# Side-chain swaps in a nanobody against a Bordetella carrier domain

The target, a carrier domain-containing protein from Bordetella genomosp. 5: MGAPYRGSSAEAVFFVMSDIPTSDAVRHRIAALLEAEFGISAAALLADTAFTEIDSKFDSLALLEVQFLLEAEYKIEFPTMQPGDVLPVNVSELAAIVLERMQAHG

The starting nanobody: QVQLVETGGGLVQAGGSLRLSCAASGSTFSRYDMGWFRQAPGKEREFVATISFTGIRIYYADSVKGRFTISRDNGKNMVYLQMHSLKPEDTAIYYCAAGRGFSSTDAEDYKYWGQGTQVTVSS

Backbone model:
Amino acid sequence: MGAPYRGSSAEAVFFVMSDIPTSDAVRHRIAALLEAEFGISAAALLADTAFTEIDSKFDSLALLEVQFLLEAEYKIEFPTMQPGDVLPVNVSELAAIVLERMQAHG
Amino acid sequence: QVQLVETGGGLVQAGGSLRLSCAASGSTFSRYDMGWFRQAPGKEREFVATISFTGIRIYYADSVKGRFTISRDNGKNMVYLQMHSLKPEDTAIYYCAAGRGFSSTDAEDYKYWGQGTQVTVSS
Repeated sequence: MGAPYRGSSAEAVFFVMSDIPTSDAVRHRIAALLEAEFGISAAALLADTAFTEIDSKFDSLALLEVQFLLEAEYKIEFPTMQPGDVLPVNVSELAAIVLERMQAHG
Repeated sequence: QVQLVETGGGLVQAGGSLRLSCAASGSTFSRYDMGWFRQAPGKEREFVATISFTGIRIYYADSVKGRFTISRDNGKNMVYLQMHSLKPEDTAIYYCAAGRGFSSTDAEDYKYWGQGTQVTVSS
């Protein structure tokens, strides 16, 4: 009648910490989301073509709108933009910010 | 696949106010950027205001900034144009329009159009 398993809460903690997505997974999810919401090419996004080269109407309000959608998708907050900040110009740069913010919440 | 019907047009004295409404029916209204354009007799259609599907991208023609406000209610499938300080130069047929993508100030961004509502501002 001994315990069949010593059981460890360490395994539960380990599984929670391993749920952070890879950079490539975030890039693909962002590309799929932007294609679905705005009709722009996921292939061009995944090739890291600059947003303004994909669609010349992409402006600072469009970037703010994209960030809004990603905040909802990943339950994160983007950094407040300050004068002189370098804005993300492609999917890889945007994904890097998303990953950084997800890890800060973890 | 989206049908748009404008209401709220009419005759108003200069300096007065009017609120236009655009009722949308058909497919998923909440996915469309919405705009107001106008056309006066003998003139080309011109941009007035637009609001994106999230409400974040809002653009106004310089001639209406500070006087007109665009808004949307996705729960009611409605877009509004609140107009204040109306001038005779605002006299036109006003059209509601719906588009996708990064729709902004160009009429070509918008695929679906209403039939229009007349606004007449008397001096």

The site combined the target's helical residues A36, E37, F38, L61, A62, L64, E65, F68 and L69 with its loop residues G39, D55, K57, F58 and D59. The binder's CDR1 reached target E37, CDR2 gathered around E65, and CDR3 spanned from A36 to K57. Both chains are numbered sequentially, without an antibody numbering scheme.

All structures and binding effects were computed, not measured. Each trial was compared with the best design so far, called the reference. Swapped residues always belong to the binder.

## Trial 1: D106->L

D106->L was predicted to weaken binding. In CDR3, the aspartate had formed a salt bridge with target K57, whereas leucine found no lasting partner. Binder D33 also came near the like-charged target E65. Losing a charge pair and gaining a repulsion probably both counted.

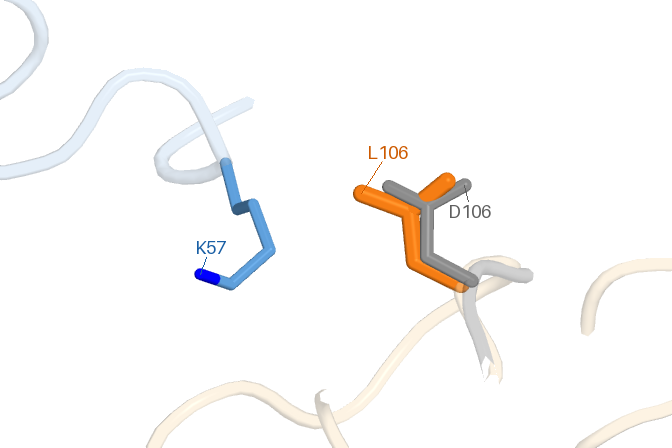
D106->L beside target K57, with the old side chain gray, the new one orange and target residues blue. The close-ups each come from a single predicted structure, whose polar contacts are dashed; the text counts only contacts that most of the models share.

## Trial 2: R31->S/R57->G

With R31->S/R57->G, predicted affinity decreased sharply. R31 in CDR1 had paired with target E37, while R57 in CDR2 had lain along target L61 and A62 and paired with E65. Neither replacement could form a salt bridge, and the variant could not be placed reliably.

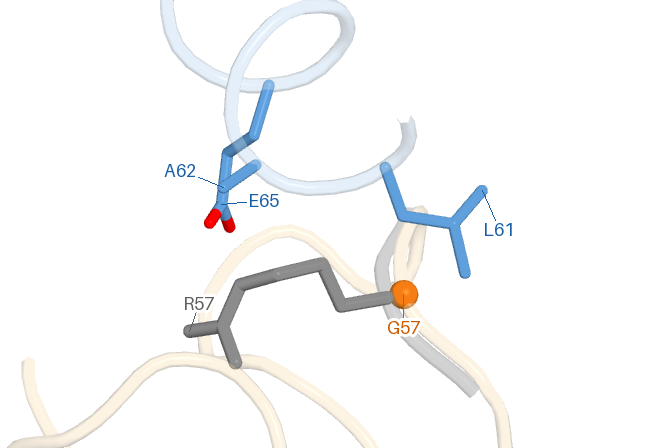
R57->G near target L61, A62 and E65, with the variant overlaid on the earlier pose.

## Trial 3: F102->L

The F102->L variant was predicted to bind better and became the reference. In CDR3, phenylalanine had rested against target F38, I40, D55, F58 and A62. Leucine gave up I40 and A62 but reached K57, and its backbone formed hydrogen bonds with K57 and the F38 backbone. The smaller side chain may have let the loop settle closer.

Elsewhere, binder F53 gained contact with target L69, and S104 replaced D109 in leaning on target K57, although the D109 salt bridge remained. Binder R100 lost its hydrogen bond to the target's E37 backbone.

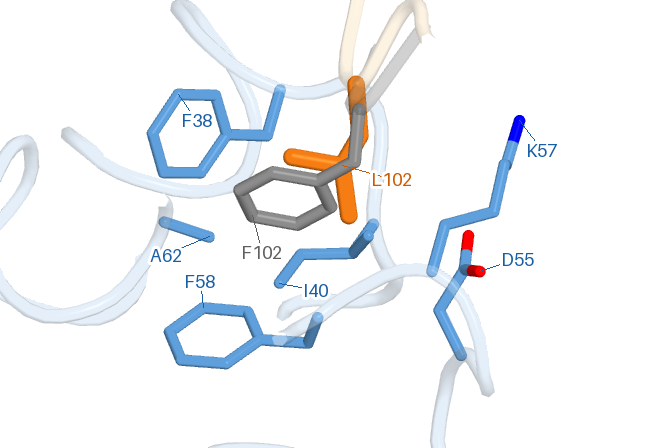
F102->L among target F38, I40, D55, K57, F58 and A62.

## Trial 4: F53->M/R57->N

F53->M/R57->N was predicted to weaken binding greatly, and no dependable complex emerged. The F53 ring in CDR2 had touched target E37, E65 and L69. Methionine lacked that flat surface, and neutral asparagine could not reproduce the salt bridge from R57 to target E65. Either loss could have mattered.

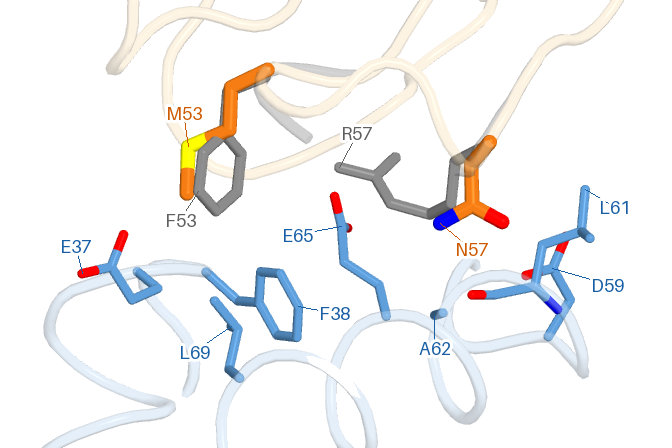
F53->M/R57->N near target E37, L61, E65 and L69, superimposed on the earlier pose.

## Trial 5: R100->Y

R100->Y left predicted affinity essentially unchanged and was not kept. Both residues at this CDR3 position hydrogen-bonded to the backbone of target A36, suggesting that the positive charge was dispensable.

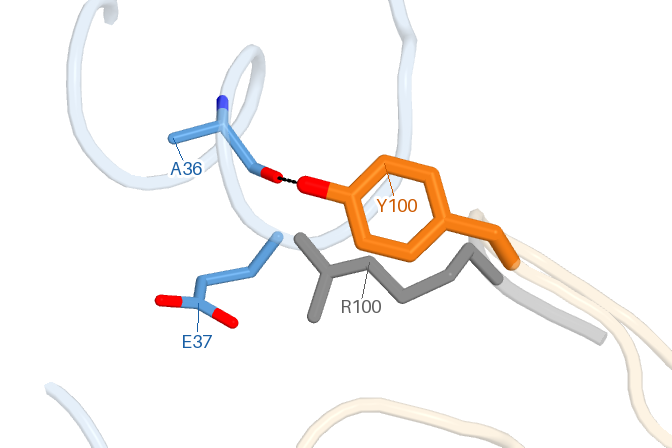
R100->Y beside target A36 and E37.

## Trial 6: R31->K/I58->L

Predicted affinity increased with R31->K/I58->L, and this variant became the reference. Lysine preserved the salt bridge to target E37, while leucine in CDR2, like isoleucine before it, only grazed target L61. These contacts did not explain the gain, and neither swap could be credited alone.

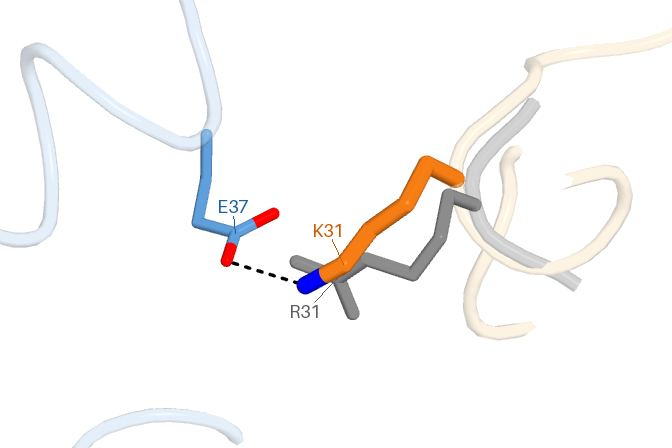
R31->K beside target E37.

## Trial 7: I56->H

The I56->H variant was predicted to bind worse. In CDR2, isoleucine had nestled against target L64, E65 and F68, but histidine retained only F68. A flat, polar ring probably fitted this largely hydrophobic helix face less well.

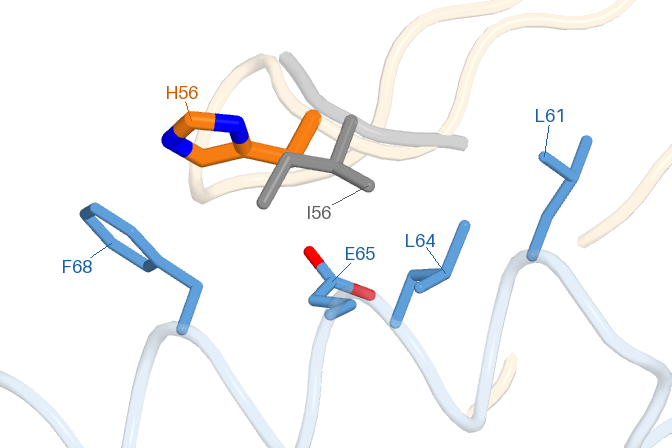
I56->H near target L61, L64, E65 and F68.

## Trial 8: T54->H/L102->I

T54->H/L102->I brought a large decrease in predicted affinity and left the binding geometry uncertain. T54 in CDR2 had hydrogen-bonded to target E65 and touched F68, in a space perhaps too tight for histidine. Isoleucine branches closer to the backbone than leucine, which might have disturbed the hydrogen bonds from position 102 to target F38 and K57.

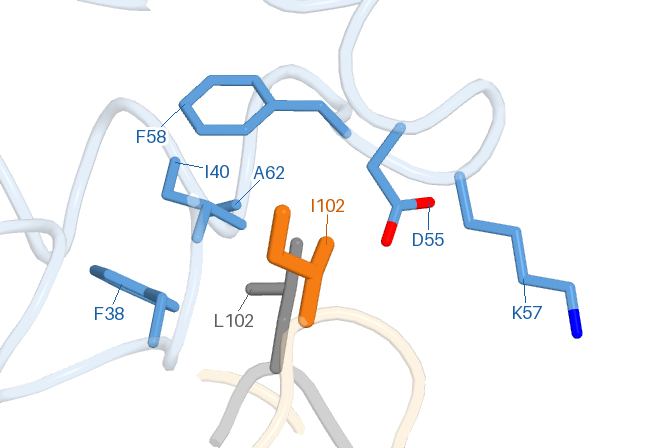
L102->I among target F38, D55, K57 and F58.

## Trial 9: S52->P/T54->N

The S52->P/T54->N variant was predicted to bind much worse, with no credible placement. Both original hydroxyl-bearing residues had hydrogen-bonded to target E65. Proline cannot donate a hydrogen bond and restricts the backbone, while asparagine has a different reach from threonine, so the CDR2 arrangement may have been disrupted.

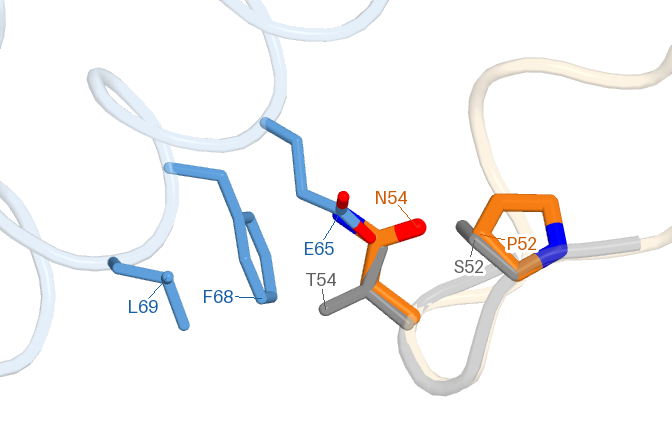
S52->P/T54->N near target E65, F68 and L69, laid over the earlier pose.

## Trial 10: T54->V/G101->Y

For T54->V/G101->Y, predicted affinity decreased steeply, and the pose was unresolved. Valine matched threonine's shape but lacked a hydroxyl for target E65. G101 in CDR3 had skimmed target E37, F38 and G39, where a tyrosine may have been too bulky.

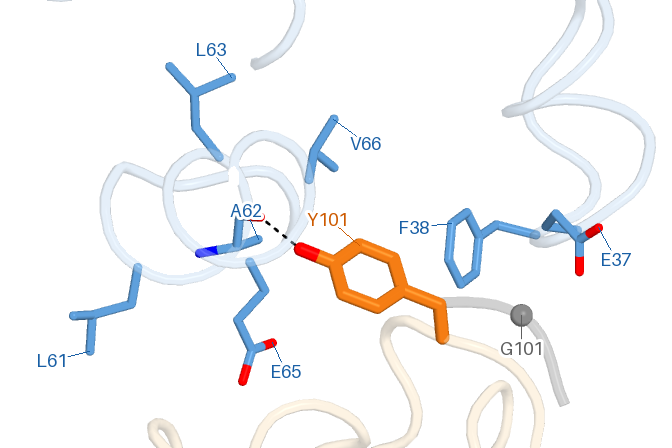
G101->Y near target E37, F38, A62 and E65.

## Trial 11: G101->Q/S104->L

G101->Q/S104->L was predicted to weaken binding substantially. Neither new CDR3 residue engaged the target consistently, so glycine's light touch near target F38 and serine's contact with K57 disappeared.

The interface also shifted. Binder R100 gained a salt bridge and a backbone hydrogen bond with target E37, and S103 met target K57. However, binder K31 lost its salt bridge to E37, and F53 lost E37 and F38. The new contacts apparently failed to compensate.

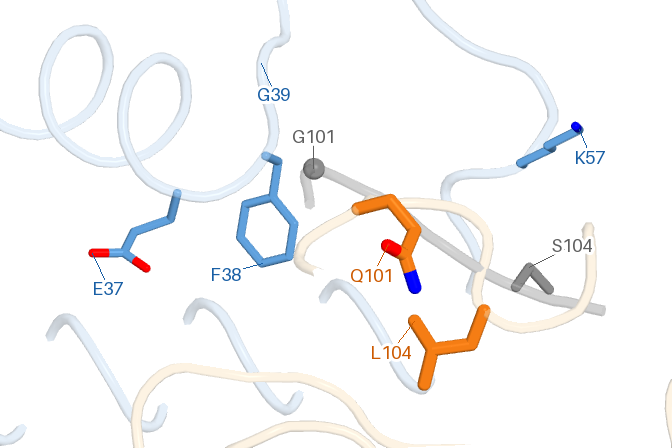
G101->Q/S104->L near target E37, F38, G39 and K57.

## Trial 12: S52->R/F53->L

With S52->R/F53->L, the nanobody was predicted to bind far worse and had no trustworthy orientation. Although arginine complemented target E65 in charge, it may not have fitted where serine had made its hydrogen bond. Leucine offered less surface than the ring that had spanned target E37, F38, E65 and L69.

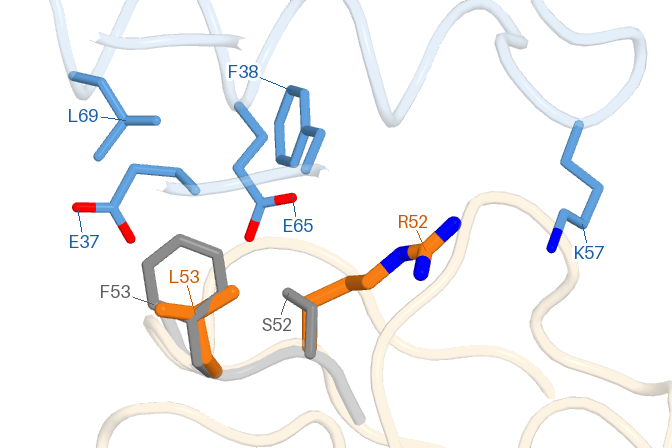
S52->R/F53->L near target E37, F38, E65 and L69, overlaid on the earlier pose.

## Trial 13: T54->V/L58->F

Predicted affinity decreased markedly with T54->V/L58->F, and the complex was poorly defined. Valine again removed the hydroxyl facing target E65, while phenylalanine enlarged a residue that had only brushed target L61. The recurrence cast suspicion on T54->V, though it was never tried alone.

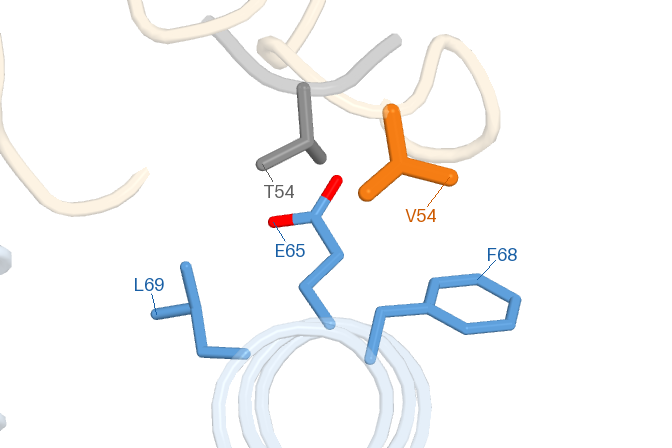
T54->V beside target E65, F68 and L69.

## Trial 14: F53->Y/G101->N

F53->Y/G101->N was predicted to weaken binding severely, without a convincing pose. Tyrosine added a hydroxyl to the ring lying against target F38 and L69, and asparagine added a side chain near target E37 to G39. Crowding was plausible at either position.

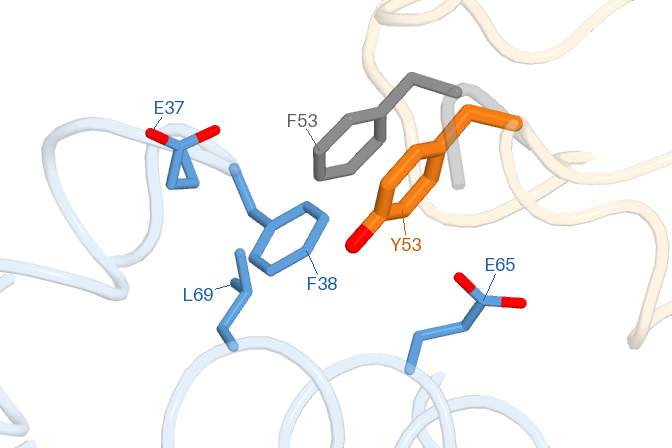
F53->Y among target E37, F38, E65 and L69.

## Trial 15: G101->N/D109->S

The G101->N/D109->S variant was predicted to bind much worse and could not be positioned with confidence. Serine removed the CDR3 charge that had paired with target K57. Asparagine again replaced the glycine beside target F38, possibly restricting the loop's shape.

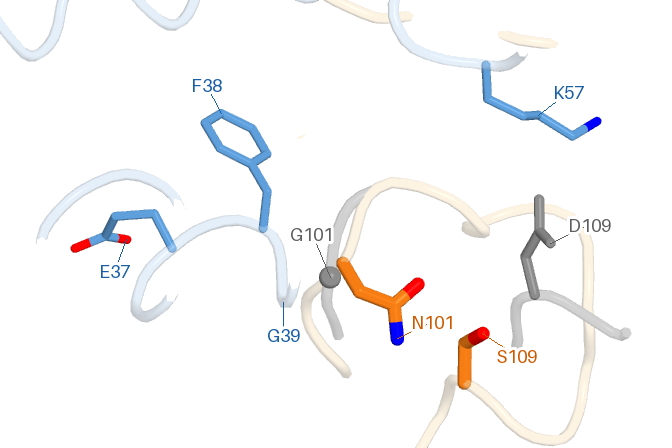
G101->N/D109->S near target E37, F38, G39 and K57.

## Trial 16: R57->S

R57->S caused a large decrease in predicted affinity, leaving no reliable pose. Serine had neither arginine's length for covering target L61 and A62 nor its charge for pairing with E65. This single swap isolated the importance of R57, whose loss could also account for trials 2 and 4.

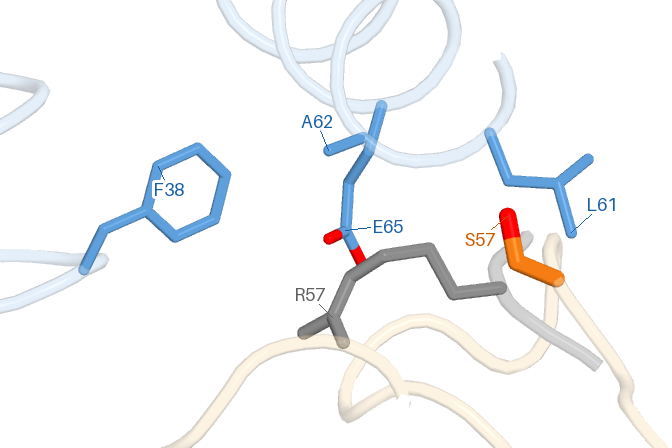
R57->S near target L61, A62 and E65, superimposed on the earlier pose.

## Trial 17: K31->R/L102->F

K31->R/L102->F, which restored two starting residues, was predicted to weaken binding. Arginine hydrogen-bonded to the target's A36 backbone instead of pairing with E37. Phenylalanine regained target I40 and A62 but lost the backbone hydrogen bonds to F38 and K57, consistent with trial 3. Binder R100 recovered its bond to the target's E37 backbone, while D33 approached the like-charged target E65.

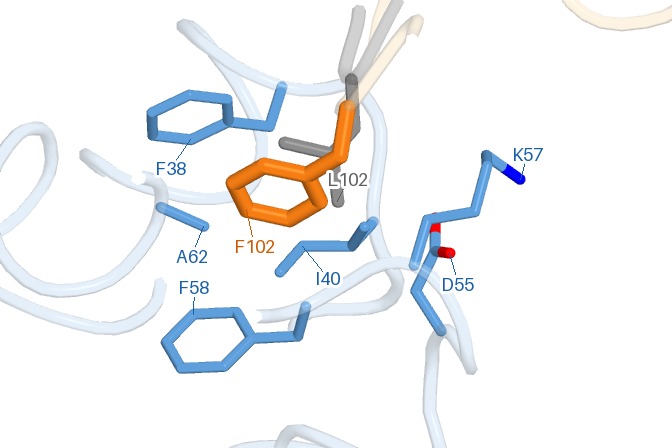
L102->F among target F38, I40, D55, K57, F58 and A62.

## Trial 18: L102->I/D109->A

The L102->I/D109->A variant was predicted to bind far worse, and its placement was uncertain. Alanine could not maintain the salt bridge to target K57, and isoleucine may have fitted poorly between target F38 and F58. Their separate effects remained unknown.

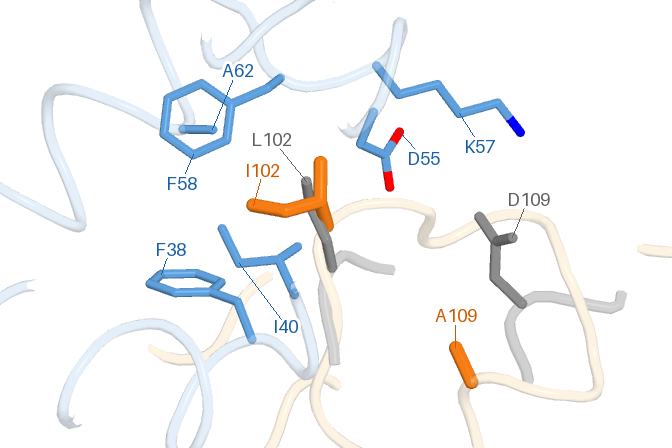
L102->I/D109->A near target F38, D55, K57 and F58.

## The resulting design

The best design, from trial 6, carried R31->K/I58->L/F102->L. It had a confidently modelled interface and was predicted to bind better than the start.

Its sequence: QVQLVETGGGLVQAGGSLRLSCAASGSTFSKYDMGWFRQAPGKEREFVATISFTGIRLYYADSVKGRFTISRDNGKNMVYLQMHSLKPEDTAIYYCAAGRGLSSTDAEDYKYWGQGTQVTVSS

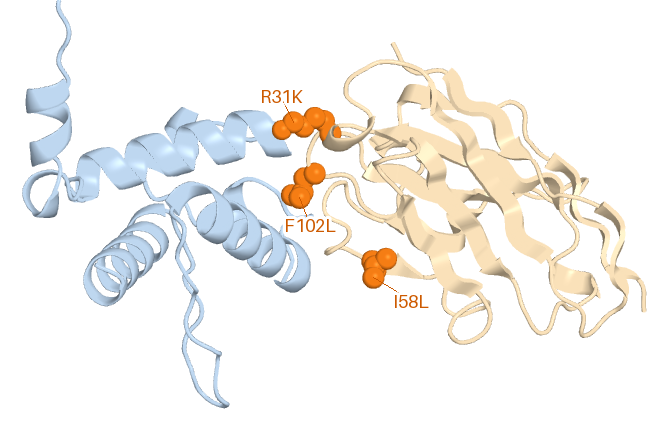
The final complex, with the target pale blue, the binder pale orange and the changed side chains as orange spheres.

## What this target wanted

The predictions favored a CDR2 organized around target E65, with a long, positive arginine at binder position 57 and a branched hydrophobic isoleucine at 56. The best design also kept the hydroxyls of S52 and T54, the ring of F53, and Y59 hydrogen-bonded to target D59. Changes at binder positions 52 to 54 were always predicted to weaken binding greatly, but were only tried in pairs.

In CDR3, the predictions favored leucine over phenylalanine at 102, with backbone hydrogen bonds to target F38 and K57, and aspartate over leucine at 106. Position 100 accepted arginine or tyrosine. Paired swaps more tentatively supported glycine at 101, a small serine at 104, an acid at 109 facing target K57, and a positive CDR1 residue at 31 facing target E37.

The changes to avoid were shortening binder R57, placing histidine at 56 and removing acidic CDR3 side chains. Added bulk at 101, isoleucine at 102 and loss of the hydroxyls facing target E65 were also suspect.